# Antibody recognition of a FeoC domain protein

The target is the bacterial transcriptional regulator HTH-type FeoC domain-containing protein.

Target sequence: MLIAILSLFKERKTISLSDLSIHFKTDANAMQSMLNKLIDKDLIEHINFNCEGCSSGCKGCSFVNDKDIYKLKQHPV

Starting antibody Fv, numbered sequentially along each chain: VH: QVQLQQSDAELVKPGASVKISCKASGYTFTSYSMHWVKQKPEQGLEWIGYIYPYNGNTKYNEKFKGKATLTADKSSSTAYMQLNSLTSEDSAVYFCKMGSSLYWGQGTTLTVSS VL: DIVMTQSQKFMSTSLGNRVSVTCKASQNIDLEYAWFQQKPGQSPKTLIYSFGTRHSGVPDRFTGSGSGTDFTLTINNVQSEDLAEYFCQQDYSVPYTFGGGTKLEIK

In silico complex, binder last:
Amino acid sequence: MLIAILSLFKERKTISLSDLSIHFKTDANAMQSMLNKLIDKDLIEHINFNCEGCSSGCKGCSFVNDKDIYKLKQHPV
Amino acid sequence: QVQLQQSDAELVKPGASVKISCKASGYTFTSYSMHWVKQKPEQGLEWIGYIYPYNGNTKYNEKFKGKATLTADKSSSTAYMQLNSLTSEDSAVYFCKMGSSLYWGQGTTLTVSS
Amino acid sequence: DIVMTQSQKFMSTSLGNRVSVTCKASQNIDLEYAWFQQKPGQSPKTLIYSFGTRHSGVPDRFTGSGSGTDFTLTINNVQSEDLAEYFCQQDYSVPYTFGGGTKLEIK
Repeated sequence: MLIAILSLFKERKTISLSDLSIHFKTDANAMQSMLNKLIDKDLIEHINFNCEGCSSGCKGCSFVNDKDIYKLKQHPV
Repeated sequence: QVQLQQSDAELVKPGASVKISCKASGYTFTSYSMHWVKQKPEQGLEWIGYIYPYNGNTKYNEKFKGKATLTADKSSSTAYMQLNSLTSEDSAVYFCKMGSSLYWGQGTTLTVSS
Repeated sequence: DIVMTQSQKFMSTSLGNRVSVTCKASQNIDLEYAWFQQKPGQSPKTLIYSFGTRHSGVPDRFTGSGSGTDFTLTINNVQSEDLAEYFCQQDYSVPYTFGGGTKLEIK
């Protein structure tokens, strides 16, 4: 499962918890546990998203009500 | 700069309880699990468990269920481990560790002596 | 529980040599492992973590490798400051477990 999740992050770079739960057909708690494992391995990071940072405004943001957004970490140098 | 500052060494009597703290700085405290590890002199390391401060979820090594209780205070970025019903077998150095393998605290020496 | 076995408790070498510290897992752990260095009186320091990634500030003479159940920490060009104990860990499944340690002595 972790390898499959990482492969999706390599494609999309930024993914919400809800999108991951839908994609892998896994409940939010189980998905959160797997994402925490990837964070603990320094492979992804949790980011806070808010509508103030969205250039399209809140109505144009697919993440408007989802505070649990994750992105692939860049490799050093 | 990630830093994990643990509370001072403790000298306690058998049957007592102790609460060891681990104050985190230099990263987003709620983003990573905080792990606890026991090391006895001239012996290996034992993983005690973790707490995920984001939601308070815990996992314990079965060996330490009932012995250790893990908590976290998001407002102070501090993780805690309480050890109950202490015996001489609990005398060890205890480490907090950010994530499964990222950064270690300096350790807290616990001595249980009658 | 996954048993991590470091079969050599002690190793001795000379400055500039290459040493290999080995660790064997009791089952396949993919690439979910770590290596730690612990000097006397100090806390452990992470050298290598999952997928063979060298931790920040660790000299490139330290490398991690592994296949299936067999994992190796290689130290090239051993320096005097490498006098320490080295531990492997699996973080594949709870409870996470450590190897028994390998003490490196430098002649």

All structures and binding effects described here are computed predictions, with no experimental measurement behind them.

## Heavy-chain loops beside target Asp40

Round 1 introduces heavy p.Tyr52Gln in CDR-H2, and predicted affinity is essentially unchanged. Tyrosine rests against target Asn36, whereas glutamine only grazes target Asp40. Light Ser50 meanwhile gains contact with target Leu43, which may offset the loss of the ring. The starting design remains the template on which changes are made.

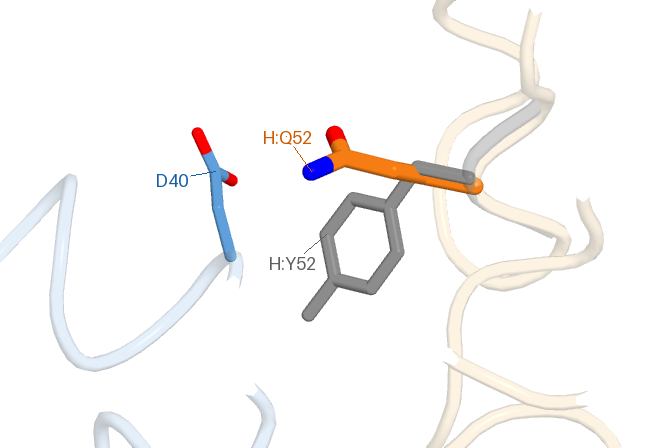
Heavy p.Tyr52Gln near target Asp40, with the old side chain in gray, the new one in orange and target residues in blue. Here and below, any dashes link polar atoms that lie close in one sampled model; only those that persist from model to model count as bonds in the text.

In round 2, heavy p.Ser100Thr in CDR-H3 is computed to be neutral. Serine skims target Asp40 and Lys41, and threonine extends this faint contact to Asp42. Heavy Tyr32 also meets target Lys73, but the added methyl group forms nothing substantial itself. The template keeps serine.

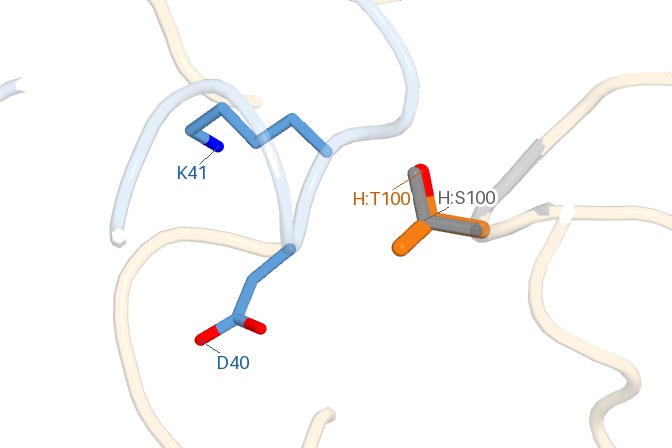
Heavy p.Ser100Thr beside target Asp40 and Lys41.

Heavy p.Ser100His, in round 3, leaves the modelled interface about as good as before. Histidine engages more closely than serine, hydrogen-bonding to the backbone of target Asp40 and leaning on Lys41, and heavy Tyr32 again reaches target Lys73. However, light Tyr92 loses its backbone hydrogen bond to target Lys37. These effects seem to cancel, and the change is not adopted.

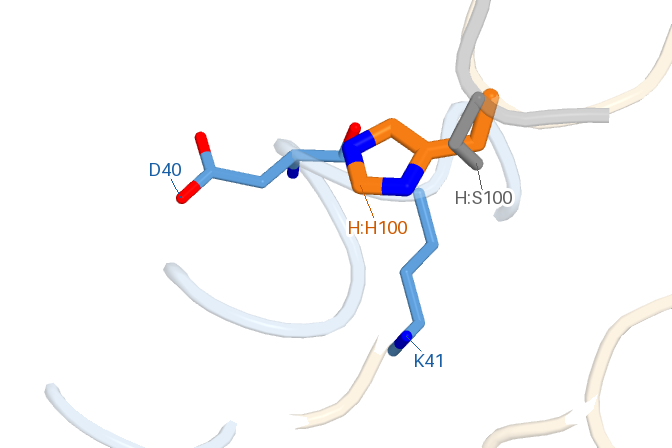
Heavy p.Ser100His with target Asp40 and Lys41.

## Around target Leu43 and the C-terminal tail

With light p.Phe51His in round 4, predicted affinity falls. This CDR-L2 phenylalanine lies against target Leu6 and Leu43, and the histidine variant cannot be placed reliably on the target. A smaller, more polar ring is probably a poor partner for these leucines, so phenylalanine stays.

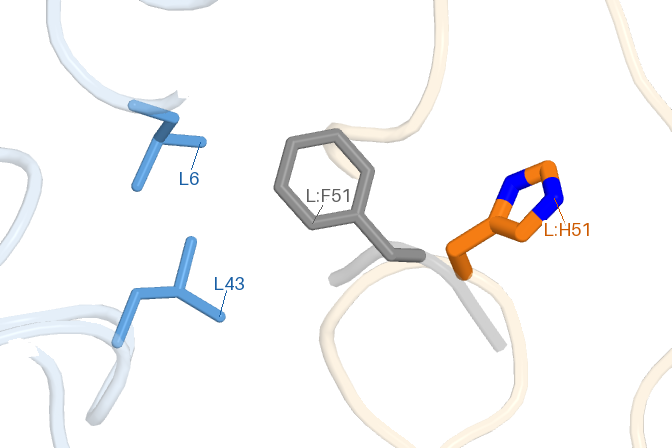
Light p.Phe51His facing target Leu6 and Leu43.

Round 5 tests heavy p.Ser101Ile in CDR-H3, with no appreciable predicted gain or loss. Serine has no lasting target contact, and isoleucine merely brushes target Asp40 and Lys41. Heavy Met98 and Tyr103 settle against the target's terminal Val77, with Tyr103 also hydrogen-bonding to its backbone. These additions bring no evident benefit, and the template stands.

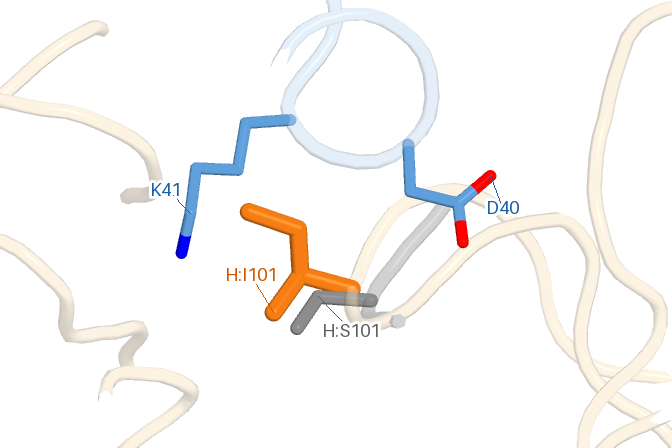
Heavy p.Ser101Ile near target Asp40 and Lys41.

The framework change light p.Tyr49Trp, in round 6, holds predicted affinity roughly level. Tyrosine lies at the fringe of target Lys41 and Asp42, while the larger indole lies against Leu43 and His75. Heavy Tyr32 also picks up target Lys73. There appears to be room for bulk here but little reward, and tyrosine is retained.

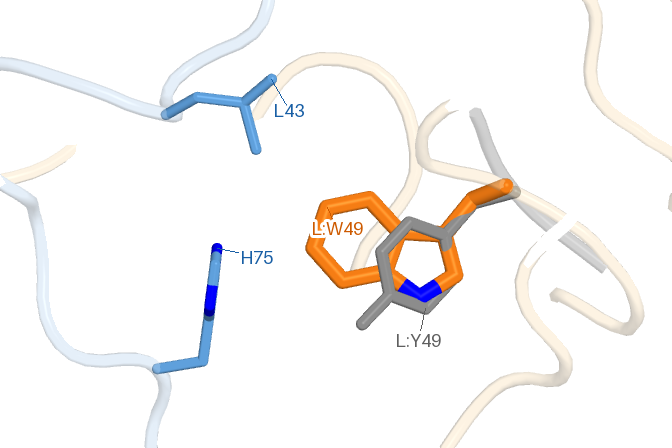
Light p.Tyr49Trp against target Leu43 and His75.

In round 7, heavy p.Leu102Phe in CDR-H3 makes little difference to the modelled interface. Leucine's contact with target Asp42 gives way to a ring contact with His75. Heavy Ser100 gains a hydrogen bond to the backbone of target Lys41, but light Phe51 loses target Leu43. The exchange looks even, and leucine remains.

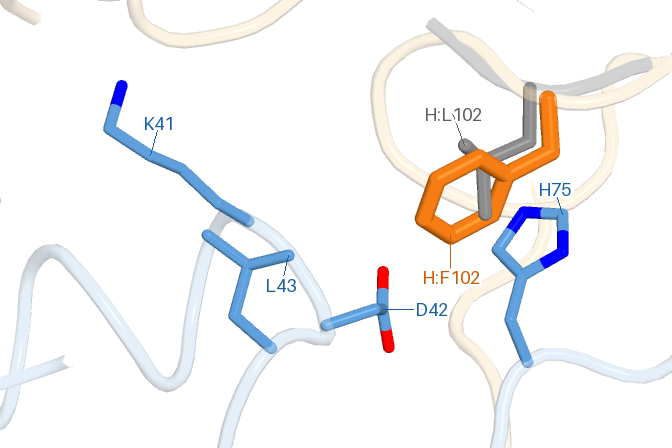
Heavy p.Leu102Phe among target Lys41, Asp42, Leu43 and His75.

## Light-chain loops and the base of CDR-H3

Round 8 places light p.Tyr96Ile in CDR-L3, and the modelled interface improves. Tyrosine only grazes target Lys37, and isoleucine has no persistent target contact. The gains lie elsewhere: light Ser50 hydrogen-bonds to the backbone of target Lys41, heavy Tyr103 bonds to the backbone of target Val77, and heavy Met98 rests on that valine.

The smaller side chain may let neighboring loops seat better. The Val77 contacts also appear without benefit in round 5, so they are unlikely to be the whole explanation. This variant becomes the template.

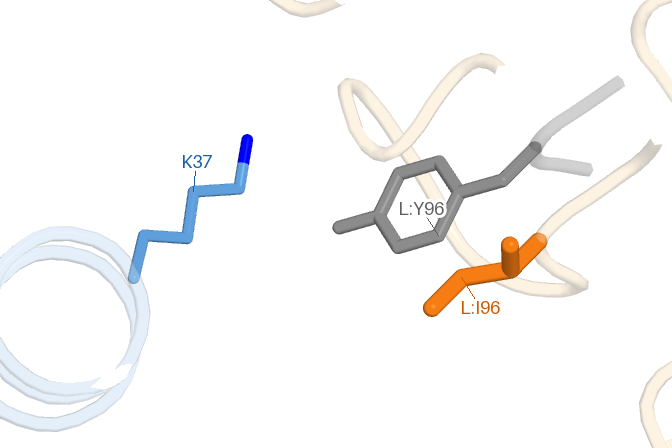
Light p.Tyr96Ile near target Lys37.

Light p.Glu32Trp in CDR-L1 brings a large predicted loss in round 9. Glutamate forms salt bridges with target Lys37 and Lys41 and lies along the latter. With tryptophan, no dependable binding arrangement emerges. Replacing the carboxylate with a bulky neutral ring presumably deprives the lysines of a charge partner and may crowd them. Glutamate is kept.

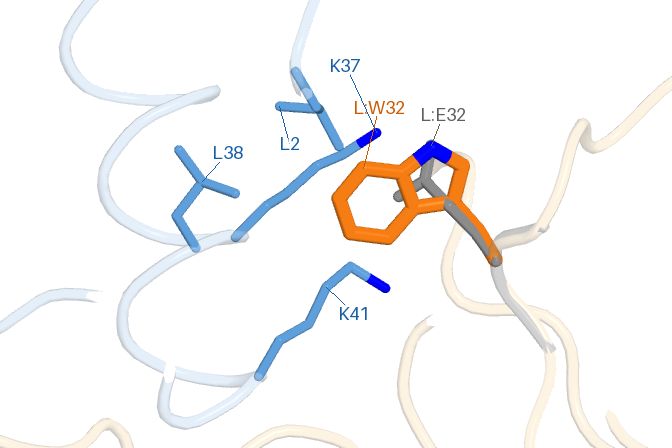
Light p.Glu32Trp, overlaid on the template's pose, with target Leu2, Lys37, Leu38 and Lys41.

In round 10, heavy p.Met98Leu in CDR-H3 is computed to be favorable. Methionine's contact with target Val77 disappears, and leucine makes no regular contact of its own. Nearby, heavy Ser100 now sits against target Asp40 and forms a backbone-to-backbone hydrogen bond with it. The shorter, branched residue may support a loop shape better matched to the end of the target helix. Heavy Leu98 joins light Ile96 in the template.

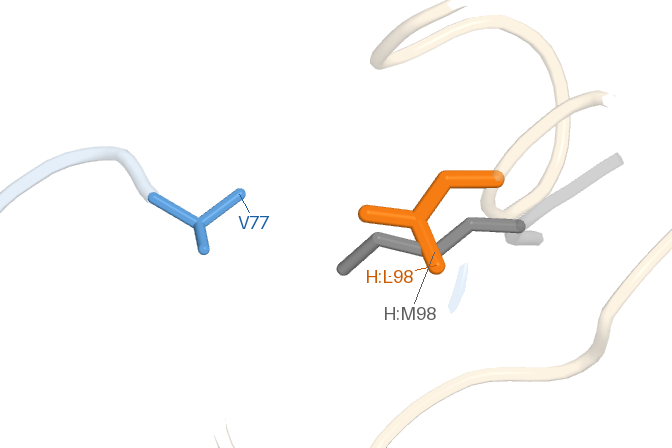
Heavy p.Met98Leu near target Val77.

Predicted affinity is lower with light p.Ser50Gln, the CDR-L2 change of round 11. Serine nestles against target Lys41 and hydrogen-bonds to its backbone, whereas glutamine lies on target Leu43 and the antibody shifts. Heavy Tyr32 loses its contact with target Ile39 and its hydrogen bonds to Asp42 and Lys73.

New contacts from heavy Val2 and Tyr27 to target Pro76, and from heavy Ser31 to target Lys73, do not compensate. Glutamine is probably too long to reproduce serine's close bond, and the change is dropped.

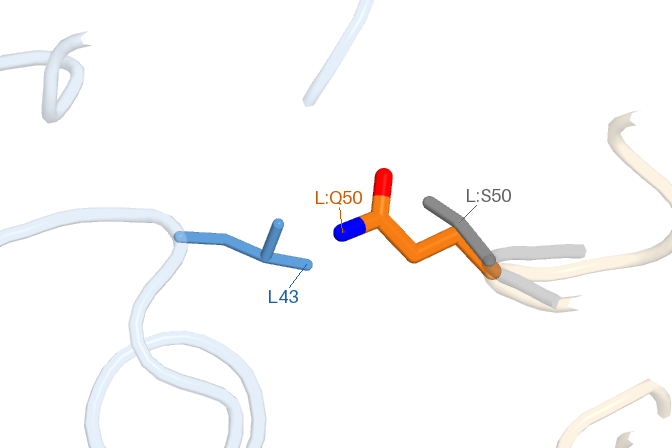
Light p.Ser50Gln beside target Leu43.

Round 12 makes the change heavy p.Leu102Asn, and the modelled interface deteriorates sharply. Leucine rests on target Asp42, but asparagine finds no stable partner. The antibody again moves: heavy Tyr32 trades target Ile39, Asp42 and Lys73 for Gln74 and Pro76, while heavy Ser31 bonds to target Lys73. Since phenylalanine is tolerated in round 7, position 102 seems to need nonpolar bulk. The template retains leucine.

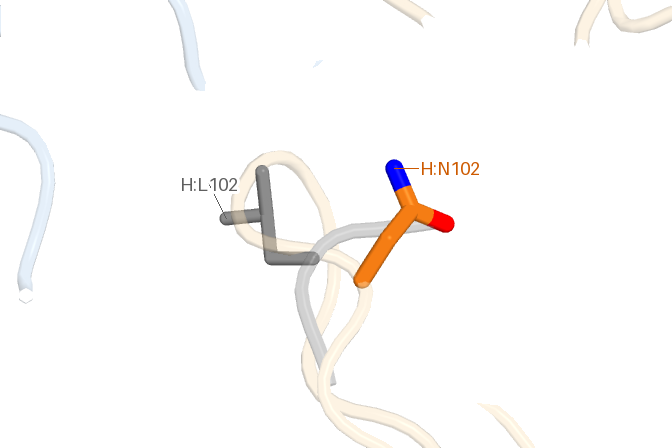
Heavy p.Leu102Asn, with no target residue close enough to be drawn.

## The heavy-chain face at target Ile39 and Asp40

In round 13, heavy p.Ser31Glu in CDR-H1 is computed to be strongly unfavorable. Serine makes only glancing contact with target Ile39, yet the glutamate variant has no well-defined position on the target. That faint contact does not explain the loss, although repulsion from nearby target Glu45 is a possibility. Serine stays.

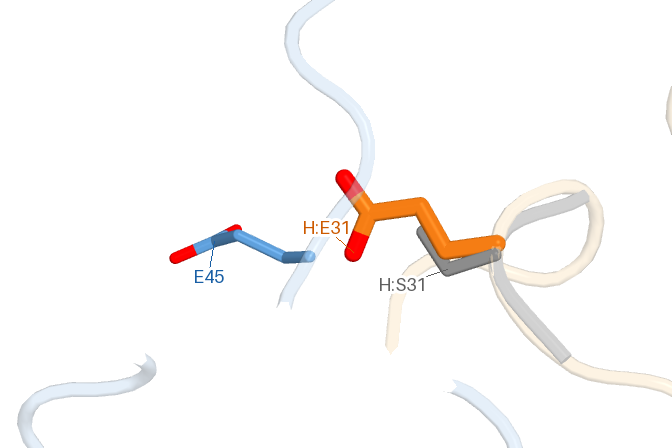
Heavy p.Ser31Glu, overlaid on the template's pose, near target Glu45.

Predicted affinity falls steeply in round 14, with heavy p.Gly99Asn in CDR-H3. Glycine just reaches target Asp40, and with asparagine the modelled complex becomes uncertain. A side chain here may crowd the target or restrict a backbone shape that glycine adopts easily. The change is discarded.

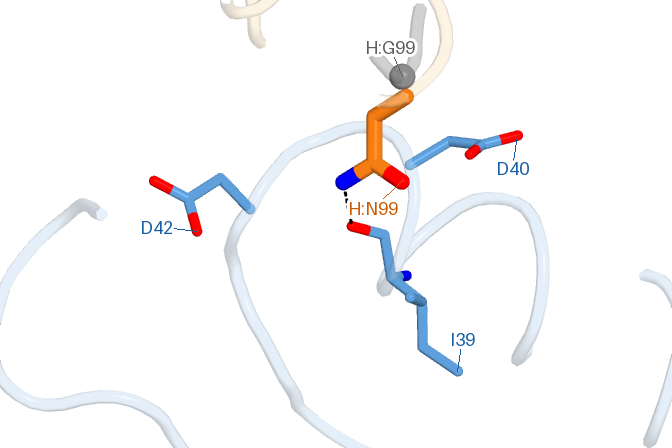
Heavy p.Gly99Asn beside target Ile39, Asp40 and Asp42.

Heavy p.Ser100Met, in round 15, produces a major predicted loss. In the current template, serine fits against target Asp40 and bonds to its backbone through both main chain and side chain. The methionine variant yields no trustworthy placement.

Threonine and histidine, tolerated before this close fit developed, can both donate a side-chain hydrogen bond, while methionine cannot. Polarity may therefore matter more than size, though the templates differ. Serine is preserved.

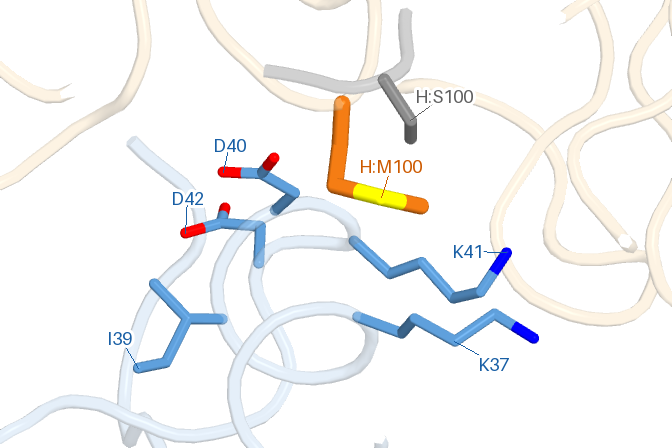
Heavy p.Ser100Met, overlaid on the template's pose, among target Lys37, Ile39, Asp40, Lys41 and Asp42.

With heavy p.Tyr52Trp in round 16, predicted affinity rises. Tyrosine in this template only skims target Ile39, while tryptophan spreads across Asn36, Ile39 and Asp40. Heavy Tyr54 loses contact with target His46, but the broad indole appears to repay that by covering more of the helix. Together with the neutral glutamine result, this suggests that the original ring underuses the site. Tryptophan enters the template.

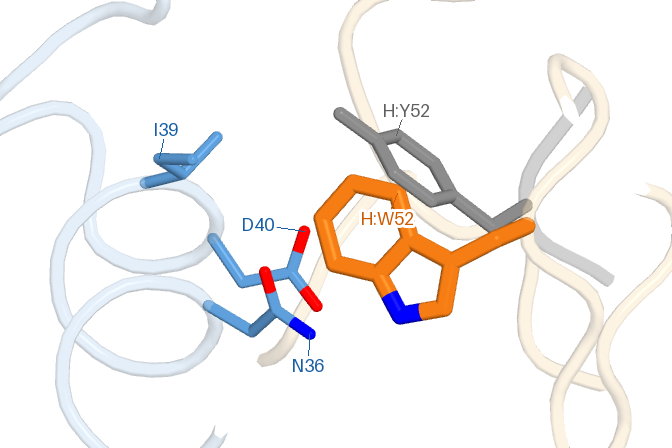
Heavy p.Tyr52Trp against target Asn36, Ile39 and Asp40.

Round 17 introduces heavy p.Asn57Asp in CDR-H2, and predicted affinity is much lower. Neither residue contacts the target consistently, yet heavy Ser100 loses its backbone-to-backbone hydrogen bond with target Asp40. Direct contacts offer no explanation, although added negative charge may be unwelcome opposite this acidic part of the target. Asparagine is retained.

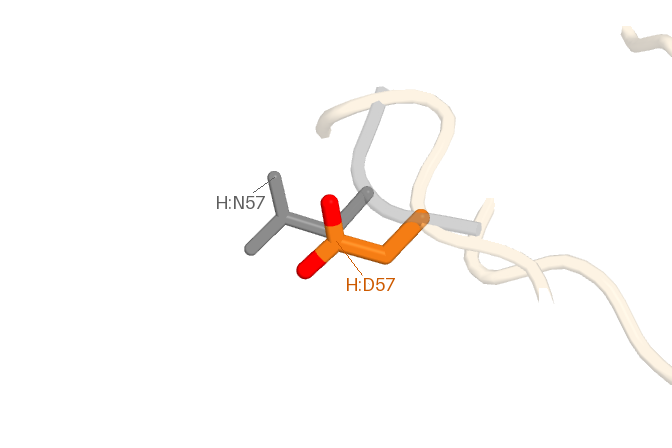
Heavy p.Asn57Asp, with no target residue near enough to be shown.

## The assembled interface

The best design is the template from round 16, combining light p.Tyr96Ile, heavy p.Met98Leu and heavy p.Tyr52Trp. Its predicted affinity is far higher than that of the starting antibody, and its interface is modelled with moderate confidence.

Final sequences: VH: QVQLQQSDAELVKPGASVKISCKASGYTFTSYSMHWVKQKPEQGLEWIGYIWPYNGNTKYNEKFKGKATLTADKSSSTAYMQLNSLTSEDSAVYFCKLGSSLYWGQGTTLTVSS VL: DIVMTQSQKFMSTSLGNRVSVTCKASQNIDLEYAWFQQKPGQSPKTLIYSFGTRHSGVPDRFTGSGSGTDFTLTINNVQSEDLAEYFCQQDYSVPITFGGGTKLEIK

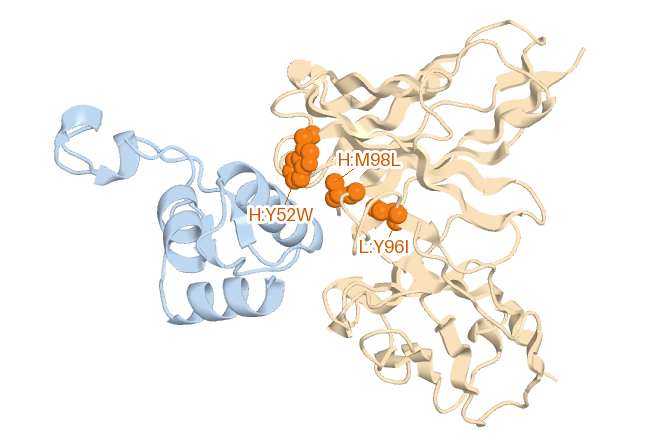
The whole final complex, with the target in pale blue, the antibody in pale orange and the side chains that differ from the start as orange spheres.

The predictions favor a binder that wraps the helix end and adjoining loop from target Asn36 to Leu43. On the light chain, acidic Glu32 pairs with target Lys37 and Lys41, assisted by Asp91 at Lys41. Small, polar light Ser50 reaches the Lys41 backbone, and hydrophobic light Phe51 covers target Leu2, Ile3, Leu6 and Leu43.

On the heavy chain, Ser33 and Ser100 supply hydrogen bonds to target Asp40, and a broad aromatic at position 52 covers the helix. Heavy Tyr32 spans target Ile39 and Asp42, while Tyr103 holds target Val77. The models also prefer glycine at heavy 99, nonpolar bulk at heavy 102, and branched aliphatic residues at heavy 98 and light 96, which seem to act indirectly.

The predictions disfavor acidic residues at heavy 31 and 57, methionine at heavy 100 and asparagine at heavy 99 or 102. On the light chain, they argue against replacing the charge at 32 with a bulky ring, lengthening the side chain at 50 or making the ring at 51 more polar.